# A nanobody against the helical face of a DUF4180 protein

The surface covered by this nanobody was a mostly helical face of a DUF4180 domain-containing protein from Labedella. Two stretches of the target chain supplied alanines and larger hydrophobic side chains, interspersed with polar and charged groups, beside a loop and a piece of strand.

Target sequence: MESITYGENTVLLVDELGGALSTPDDATTLLEAAFSEHATVVAVPVGRFDPLFFDLSTGFAGEFLQKFVTYRIAIAIVGDISETIAGSAALSAFVVESNRGAHVWFVPDVSAIESLVGRLDPR

Starting nanobody: QVQLVESGGGSVQAGGSLRLSCAASGQTLSSYSAGWFRQAPGKEREGVAALIPSDGEAYYADSVKGRFTVSLDNAKNTVYLQMNSLKPEDTALYYCAAFRFNFGADSPNLLTFYWGQGTQVTVSA

Here is the predicted structure of the unmutated complex.
């Protein structure tokens, strides 16, 4: 996994290829890597998630993302989700609400994270 | 601790209209995202319509855009789904849902759902 830095914020870049992220323990593994790299943000390509992540009623997204909120590390979900949003009003609502905050971001590409890190608390 | 009770389901011919109601008790819906899900036999549950409390905007699945309208009556603590130009493909069990995104670090769950019992909508050709 690679990282990039924007001022005081290090972004851990999760690889596009790898096993599907399908359990809350997968979030713990990413957080351990983030702590090891002193990252404040973890960027996860949208294709790395089990498709059930985007069905909010399964509870997977809630449990997975809660780990990041608990440990005060932001997560950016990177890629094109336009087709997935088109099929789900609840996901559309979640994306809008998430993008207004400083915890979970849905962005088209990694470069969009640069403008969002200013929302994070200084450590 | 939100209780949701749906009503207004039933049978209608294609091209017809129905209005579903979901009365909430326990807490006001104004602090929740509220909306409607549906599930037909052998299919995955689909989020059909939702309202966001922070801006009052409505979101729809593409399959129902232009035909369905979600609205909230704060005085009655009730969310509605107006369904027009109904098609046989709209046949499903419709659930009201209230959900909230809890981005607090000490919250046990980021995303919490409260569900109604469901109301059947059947659209005949």
């Amino acid at each position: 996994m690679e990282s990039i830095t924007y001022g005081e914020n290090t972004v851990l870049l999760v690889d596009e290829l790898g096993g599907a992220l399908s359990t809350p323990d997968d979030a713990t593994t990413l957080l351990e890597a983030a702590f090891s790299e002193h990252a404040t943000v973890v960027a996860v390509p949208v294709g790395r998630f089990d498709p059930l992540f985007f069905d909010l009623s399964t509870g997977f997204a809630g449990e997975f993302l809660q780990k990041f909120v608990t440990y005060r590390i932001a997560i950016a979900i990177v890629g094109d989700i336009s087709e997935t949003i088109a099929g789900s009003a609840a996901l559309s609502a979640f994306v809008v609400e998430s993008n207004r905050g400083a915890h979970v971001w849905f962005v088209p590409d990694v470069s969009a994270i640069e403008s969002l890190v200013g929302r994070l608390d200084p450590r | 601790q939100v209780q949701l009770v749906e009503s207004g389901g039933g049978s209608v011919q294609a091209g017809g209209s129905l209005r579903l109601s979901c009365a909430a008790s326990g807490q006001t819906l104004s602090s929740y995202s509220a909306g409607w899900f549906r599930q037909a036999p052998g299919k995955e549950r689909e989020g059909v319509a939702a309202l966001i409390p922070s801006d009052g905007e409505a979101y729809y699945a593409d399959s129902v855009k232009g035909r369905f309208t979600v609205s909230l009556d704060n005085a009655k603590n009730t969310v509605y789904l107006q369904m027009n130009s109904l098609k046989p493909e709209d046949t499903a069990l419709y659930y009201c849902a209230a959900f909230r995104f809890n981005f607090g670090a000490d919250s046990p769950n980021l995303l919490t759902f409260y569900w109604g019992q469901g109301t059947q909508v059947t659209v005949s050709a």

Residues are numbered sequentially along each chain, without an antibody numbering scheme. All structures and binding outcomes here were predicted, with no experimental measurements behind them.

At the start, the binder's CDR2 and nearby framework lay along target residues Ala86 to Arg100, while CDR3 reached across target Leu56, Gln66, Phe94 and His103. A script chose the mutations, making each variant from the best design so far, called the template.

## CDR2 and CDR3 across the helices

The first mutation, Ile52Leu, changed a CDR2 residue that rested on target Ala93, Val96 and Glu97. Predicted affinity increased greatly, and this variant became the template. Leu52 kept the contacts with Val96 and Glu97, and binder Ala61 now met target Gly87. Moving the side chain's branch away from the backbone may have helped the binder settle against the helix.

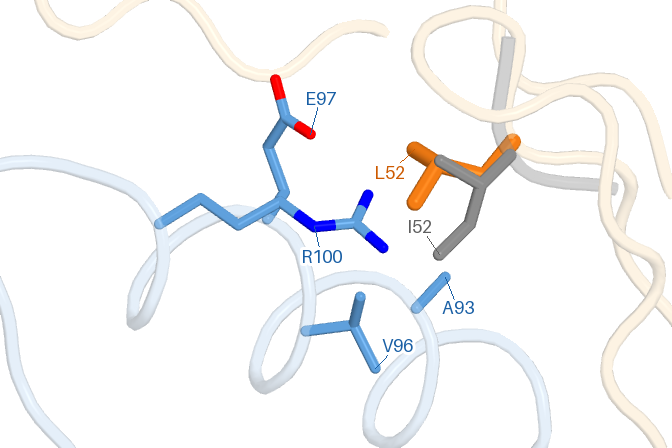
Ile52Leu, with the old side chain in gray, the new one in orange, and target Ala93, Val96, Glu97 and Arg100 in blue. These views use one predicted model apiece and draw its polar contacts as dashes; some don't hold up in repeat predictions, and the text doesn't count them.

Ser107Asp and Leu110Tyr altered two CDR3 residues whose backbones hydrogen-bonded to target Gln66; Leu110 also packed against target Leu65, Gln66 and Phe94. The variant was a poorer predicted binder and was dropped. Both backbone bonds survived, and Tyr110 added contacts with target Gly62, Val69, Ser98 and Val104, but binder Phe103 lost touch with Ser98. The tyrosine may have crowded its neighbor, or the new charge may have been costly.

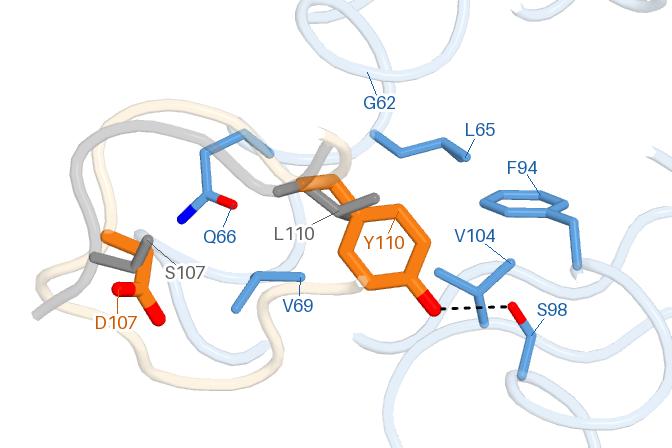
Leu110Tyr and Ser107Asp near target Gly62, Gln66, Phe94 and Ser98.

Tyr59Leu and Phe103Asp replaced two rings, the first lying on target Ser92, Ala93 and Val96, the second on target Phe94, Ser98, His103 and Val104. Together they were predicted to destabilize the complex severely, so the template stood. Leu59 no longer reached Val96, and Asp103 only grazed His103. Lost aromatic packing and a charge beside hydrophobic surface were both plausible causes.

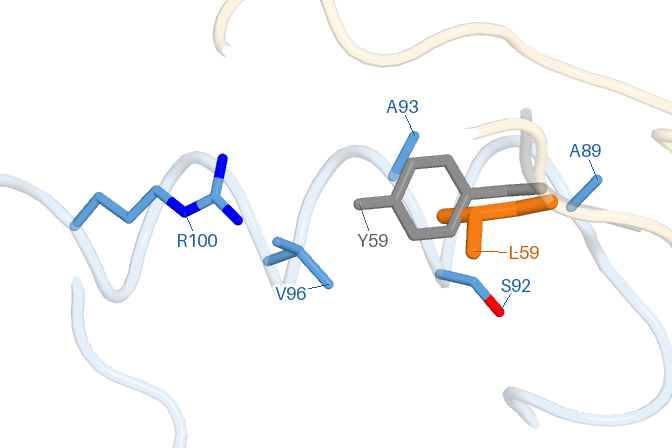
Tyr59Leu facing target Ser92, Ala93 and Val96.

Next came Pro53Lys, at a position with no consistent target contact, and Ala105Pro, where the alanine brushed target Val69 and Thr70. The pair was predicted to be helpful, and both were carried forward. Lys53 found no steady partner, while Pro105 lightly touched target Val69 and Arg72. These contacts did not explain the gain, though proline might have stiffened CDR3.

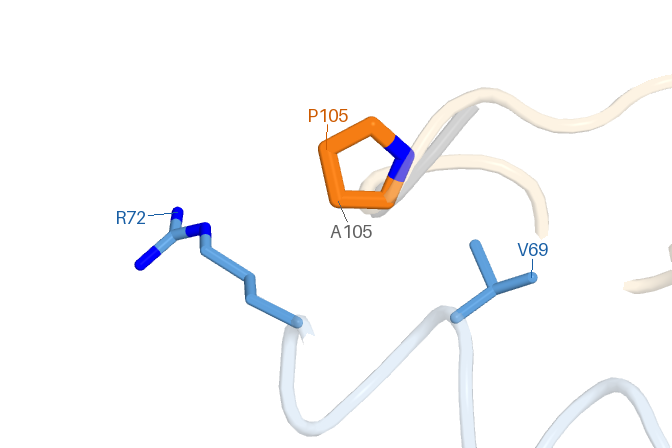
Ala105Pro beside target Val69 and Arg72.

Tyr59Gly removed a side chain that covered target Ala89, Ser92, Ala93 and Val96, while Leu110Arg changed the leucine on target Leu65, Gln66 and Phe94. Predicted affinity decreased sharply, and neither mutation was kept. The binder could not be placed reliably, so no new contacts could be read. Deleting a ring and bringing a charge to a hydrophobic patch could each have contributed.

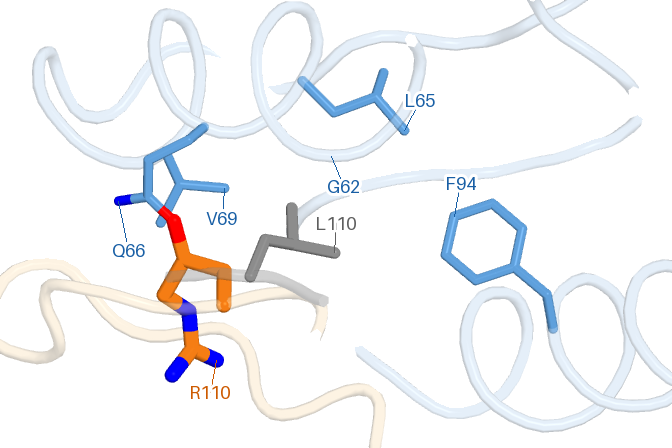
Leu110Arg with target Leu65, Gln66, Val69 and Phe94.

Gly104Ser affected a residue just within reach of target Val69, and Leu111Ile one that packed against target Leu56, Ala61, Gly62 and Phe94. This combination was predicted to boost binding and became the template. Ser104 skimmed target Gln66 and Val69, and Ile111 retained only Gly62 and Phe94. However, binder Phe101 gained target Leu56, and binder Phe103 formed a backbone hydrogen bond to target His103. The benefit may have come from the loop settling as a whole.

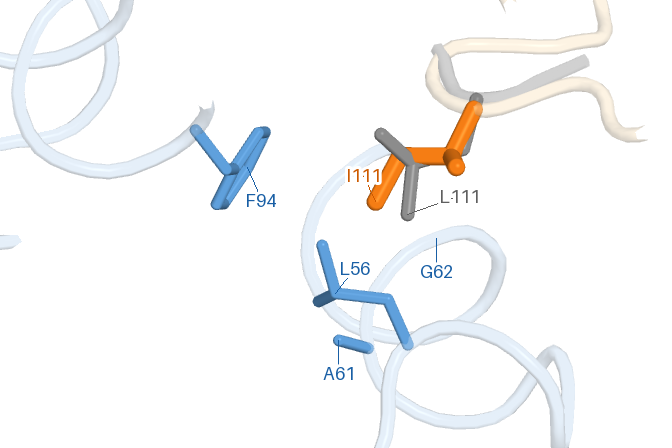
Leu111Ile among target Leu56, Ala61, Gly62 and Phe94.

## The surfaces around target Ala93 and Gly62

Leu52Glu changed a side chain that, in this template, rested on target Ala93. The result was a much poorer predicted binder, and leucine stayed. Glu52 sat close to target Glu97, and two hydrogen bonds disappeared: binder Ser54 to Glu97, and the backbone link from binder Gly47 to target Ala89. Repulsion between the carboxylates probably outweighed the contacts gained elsewhere.

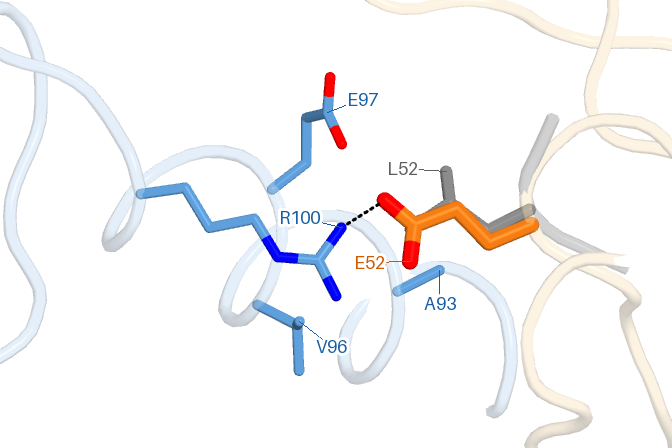
Leu52Glu near target Ala93, Val96, Glu97 and Arg100.

Tyr59Asp and Ile111His replaced the ring on target Ser92, Ala93 and Val96 and the aliphatic group on target Gly62 and Phe94. They were predicted to be very harmful and were discarded. Asp59 made only a hydrogen bond to Ser92, and binder Gly47 and Ala50 lost their hold on target Ala89. His111 added target Leu56 and Ala61 and bonded to the Gly62 backbone. The new polar bonds probably could not repay the lost packing along CDR2, although histidine may have carried its own cost.

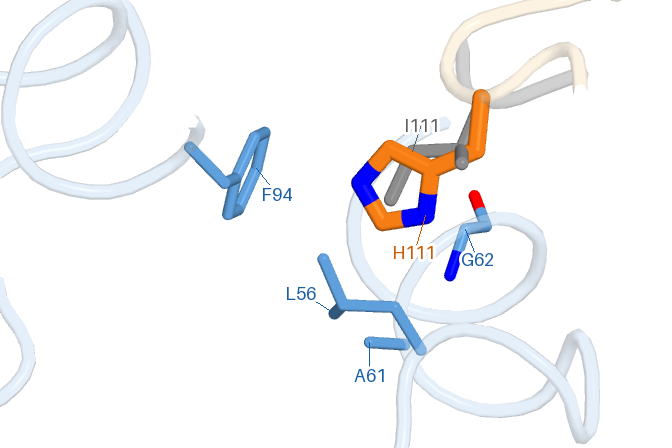
Ile111His with target Leu56, Ala61, Gly62 and Phe94.

## CDR3 between target Gln66 and Phe94

Arg100Lys changed a binder residue without a steady target partner, and Pro108Asp one that only grazed target Gln66. Predicted affinity was essentially unchanged, and the template was retained. Lys100 and Asp108 remained just as peripheral, which probably explained the tolerance.

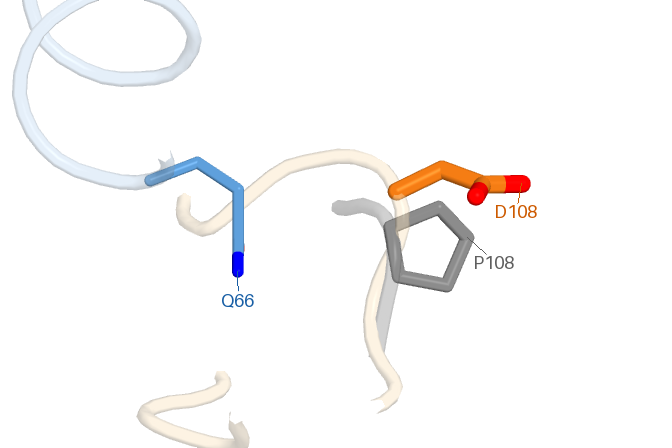
Pro108Asp beside target Gln66.

Phe103Leu shrank the residue on target Phe94, Ser98, His103 and Val104, while Ile111Trp enlarged the one on target Gly62 and Phe94. The pair was predicted to diminish binding greatly and was set aside. Leu103 shifted toward target Leu65 and Gln66, keeping Phe94, and Trp111 extended to target Leu56 and Ala61. Binder Phe101 lost target Ala93 and Glu97. Redistributing bulk seemed to have rearranged the loop, though neither mutation could be blamed alone.

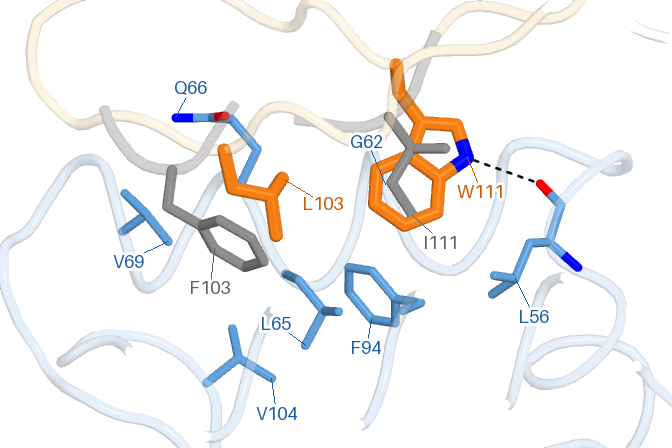
Phe103Leu and Ile111Trp near target Leu56, Leu65, Phe94 and Val104.

Phe103Tyr added a hydroxyl to the same ring by target Phe94 and His103, and Asn109Glu altered a residue at the fringe of target Gln66. These were predicted to be harmless, but offered no gain and were not adopted. Tyr103 hydrogen-bonded to target Ser98 and touched Glu97, giving up Val104 and the backbone bond to His103, apparently an even exchange. Glu109 stayed at the fringe.

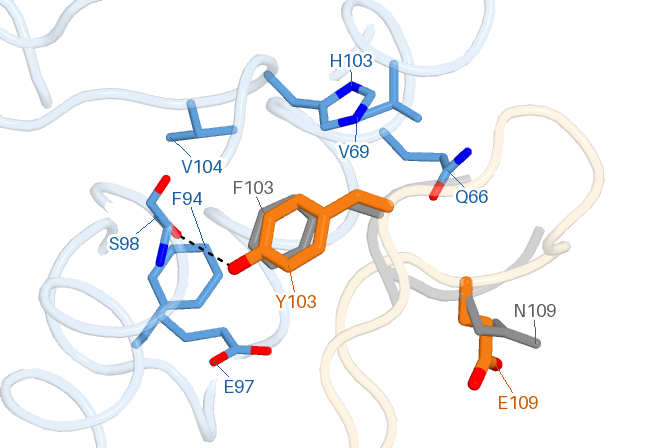
Phe103Tyr and Asn109Glu with target Gln66, Phe94, Ser98 and His103.

Pro108Ile replaced the proline that brushed target Gln66. The variant was neither a better nor a poorer predicted binder, so proline remained. Ile108 hardly touched Gln66 either, suggesting that its hydrophobic side chain had little to pack against.

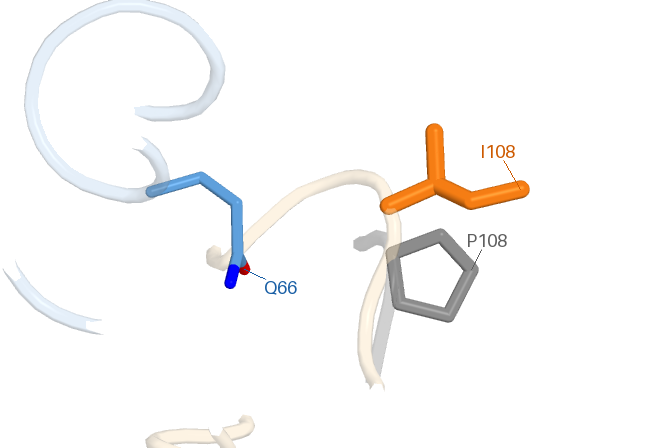
Pro108Ile next to target Gln66.

Asn109Met changed the neighboring residue, also in slight contact with target Gln66. Predicted affinity held steady, and the template did too. Methionine made the same glancing contact, consistent with a position that contributed little.

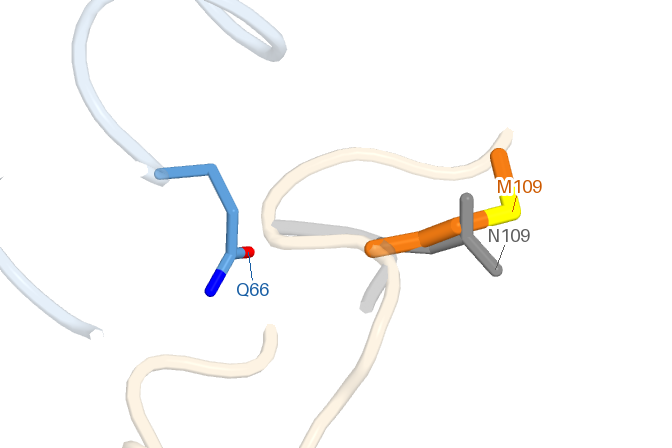
Asn109Met alongside target Gln66.

Pro105Ala removed a ring that now packed against target Val69 and Arg72, and Pro108Asp again replaced the proline near target Gln66. The pair was predicted to leave the stability of the complex about the same and was not kept. Ala105 only skimmed target Gln66, Val69 and Thr70, and Asp108 stayed marginal. Pro105 thus seemed dispensable here, a caution against crediting it alone for the earlier gain.

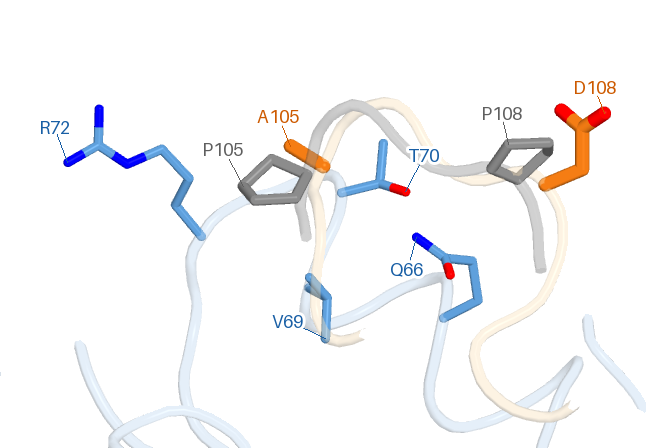
Pro105Ala and Pro108Asp near target Gln66, Val69, Thr70 and Arg72.

Phe103Tyr was then made alone, at the ring contacting target Phe94, Ser98, His103 and Val104. It was predicted to be neutral, and phenylalanine stayed. Tyrosine again kept Phe94 and His103, lost Val104 and hydrogen-bonded to Ser98. The site appeared to accept either ring.

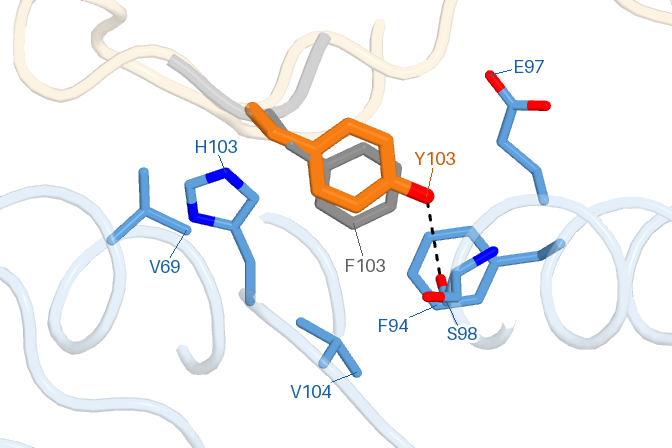
Phe103Tyr among target Phe94, Glu97, Ser98, His103 and Val104.

## The patch at target Ala93 and Glu97

Phe101Val shortened a CDR3 side chain that spanned target Leu56, Ala93, Phe94 and Glu97. This single mutation was predicted to destabilize the complex strongly and was rejected. Val101 reached only Phe94, probably being too small to bridge the two helical stretches.

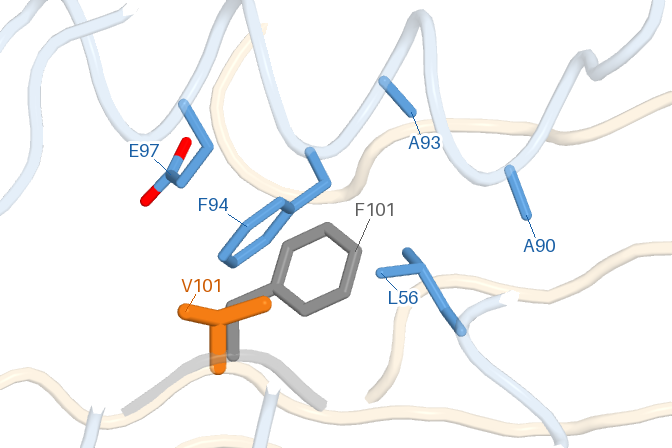
Phe101Val facing target Leu56, Ala93, Phe94 and Glu97.

Leu52Thr changed the residue on target Ala93, and Ser104Phe the one lightly touching target Gln66 and Val69. Predicted affinity decreased steeply, leaving the template in place. Both new residues kept the old contacts, and some were gained elsewhere, so the contacts did not explain the loss. Threonine branches next to the backbone, as the original isoleucine did, and may have fitted poorly, but the bulk of Phe104 could also have mattered.

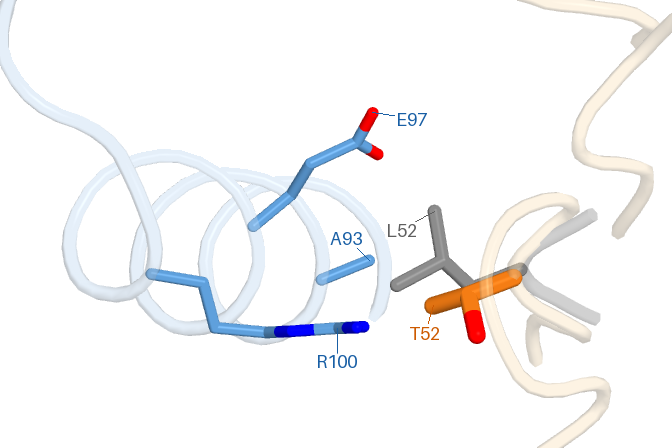
Leu52Thr with target Ala93, Glu97 and Arg100.

## The interface as a whole

The best design carried Ile52Leu, Pro53Lys, Gly104Ser, Ala105Pro and Leu111Ile. It was a far better predicted binder than the starting nanobody, with a confidently modelled interface.

Final nanobody: QVQLVESGGGSVQAGGSLRLSCAASGQTLSSYSAGWFRQAPGKEREGVAALLKSDGEAYYADSVKGRFTVSLDNAKNTVYLQMNSLKPEDTALYYCAAFRFNFSPDSPNLITFYWGQGTQVTVSA

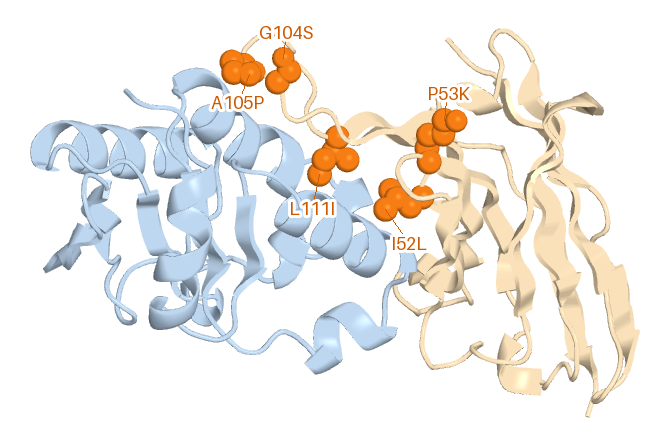
The final complex, with the target in pale blue, the binder in pale orange, and the side chains that differ from the start as orange spheres.

The predictions favored a binder that laid hydrophobic side chains around target Ala93 and Phe94. The clearest evidence, from single mutations, supported leucine at binder position 52, phenylalanine at 101, and either phenylalanine or tyrosine at 103. Paired mutations suggested keeping tyrosine at 59 and medium-sized aliphatic residues at 110 and 111. Around this core, the best design retained backbone hydrogen bonds to target Gln66, Ala86, Ala89 and His103, a hydrogen bond from binder Ser54 to target Glu97, and a salt bridge from binder Asp55 to target Arg100. Binder positions 100, 105, 108 and 109 appeared tolerant of the substitutions tried.

The predictions disfavored a negative charge at binder position 52, beside target Glu97, and a small side chain at 101. Less directly, they argued against losing the rings at 59 and 103 or placing bulky or charged groups at 110 and 111, where extra contacts did not ensure higher predicted affinity.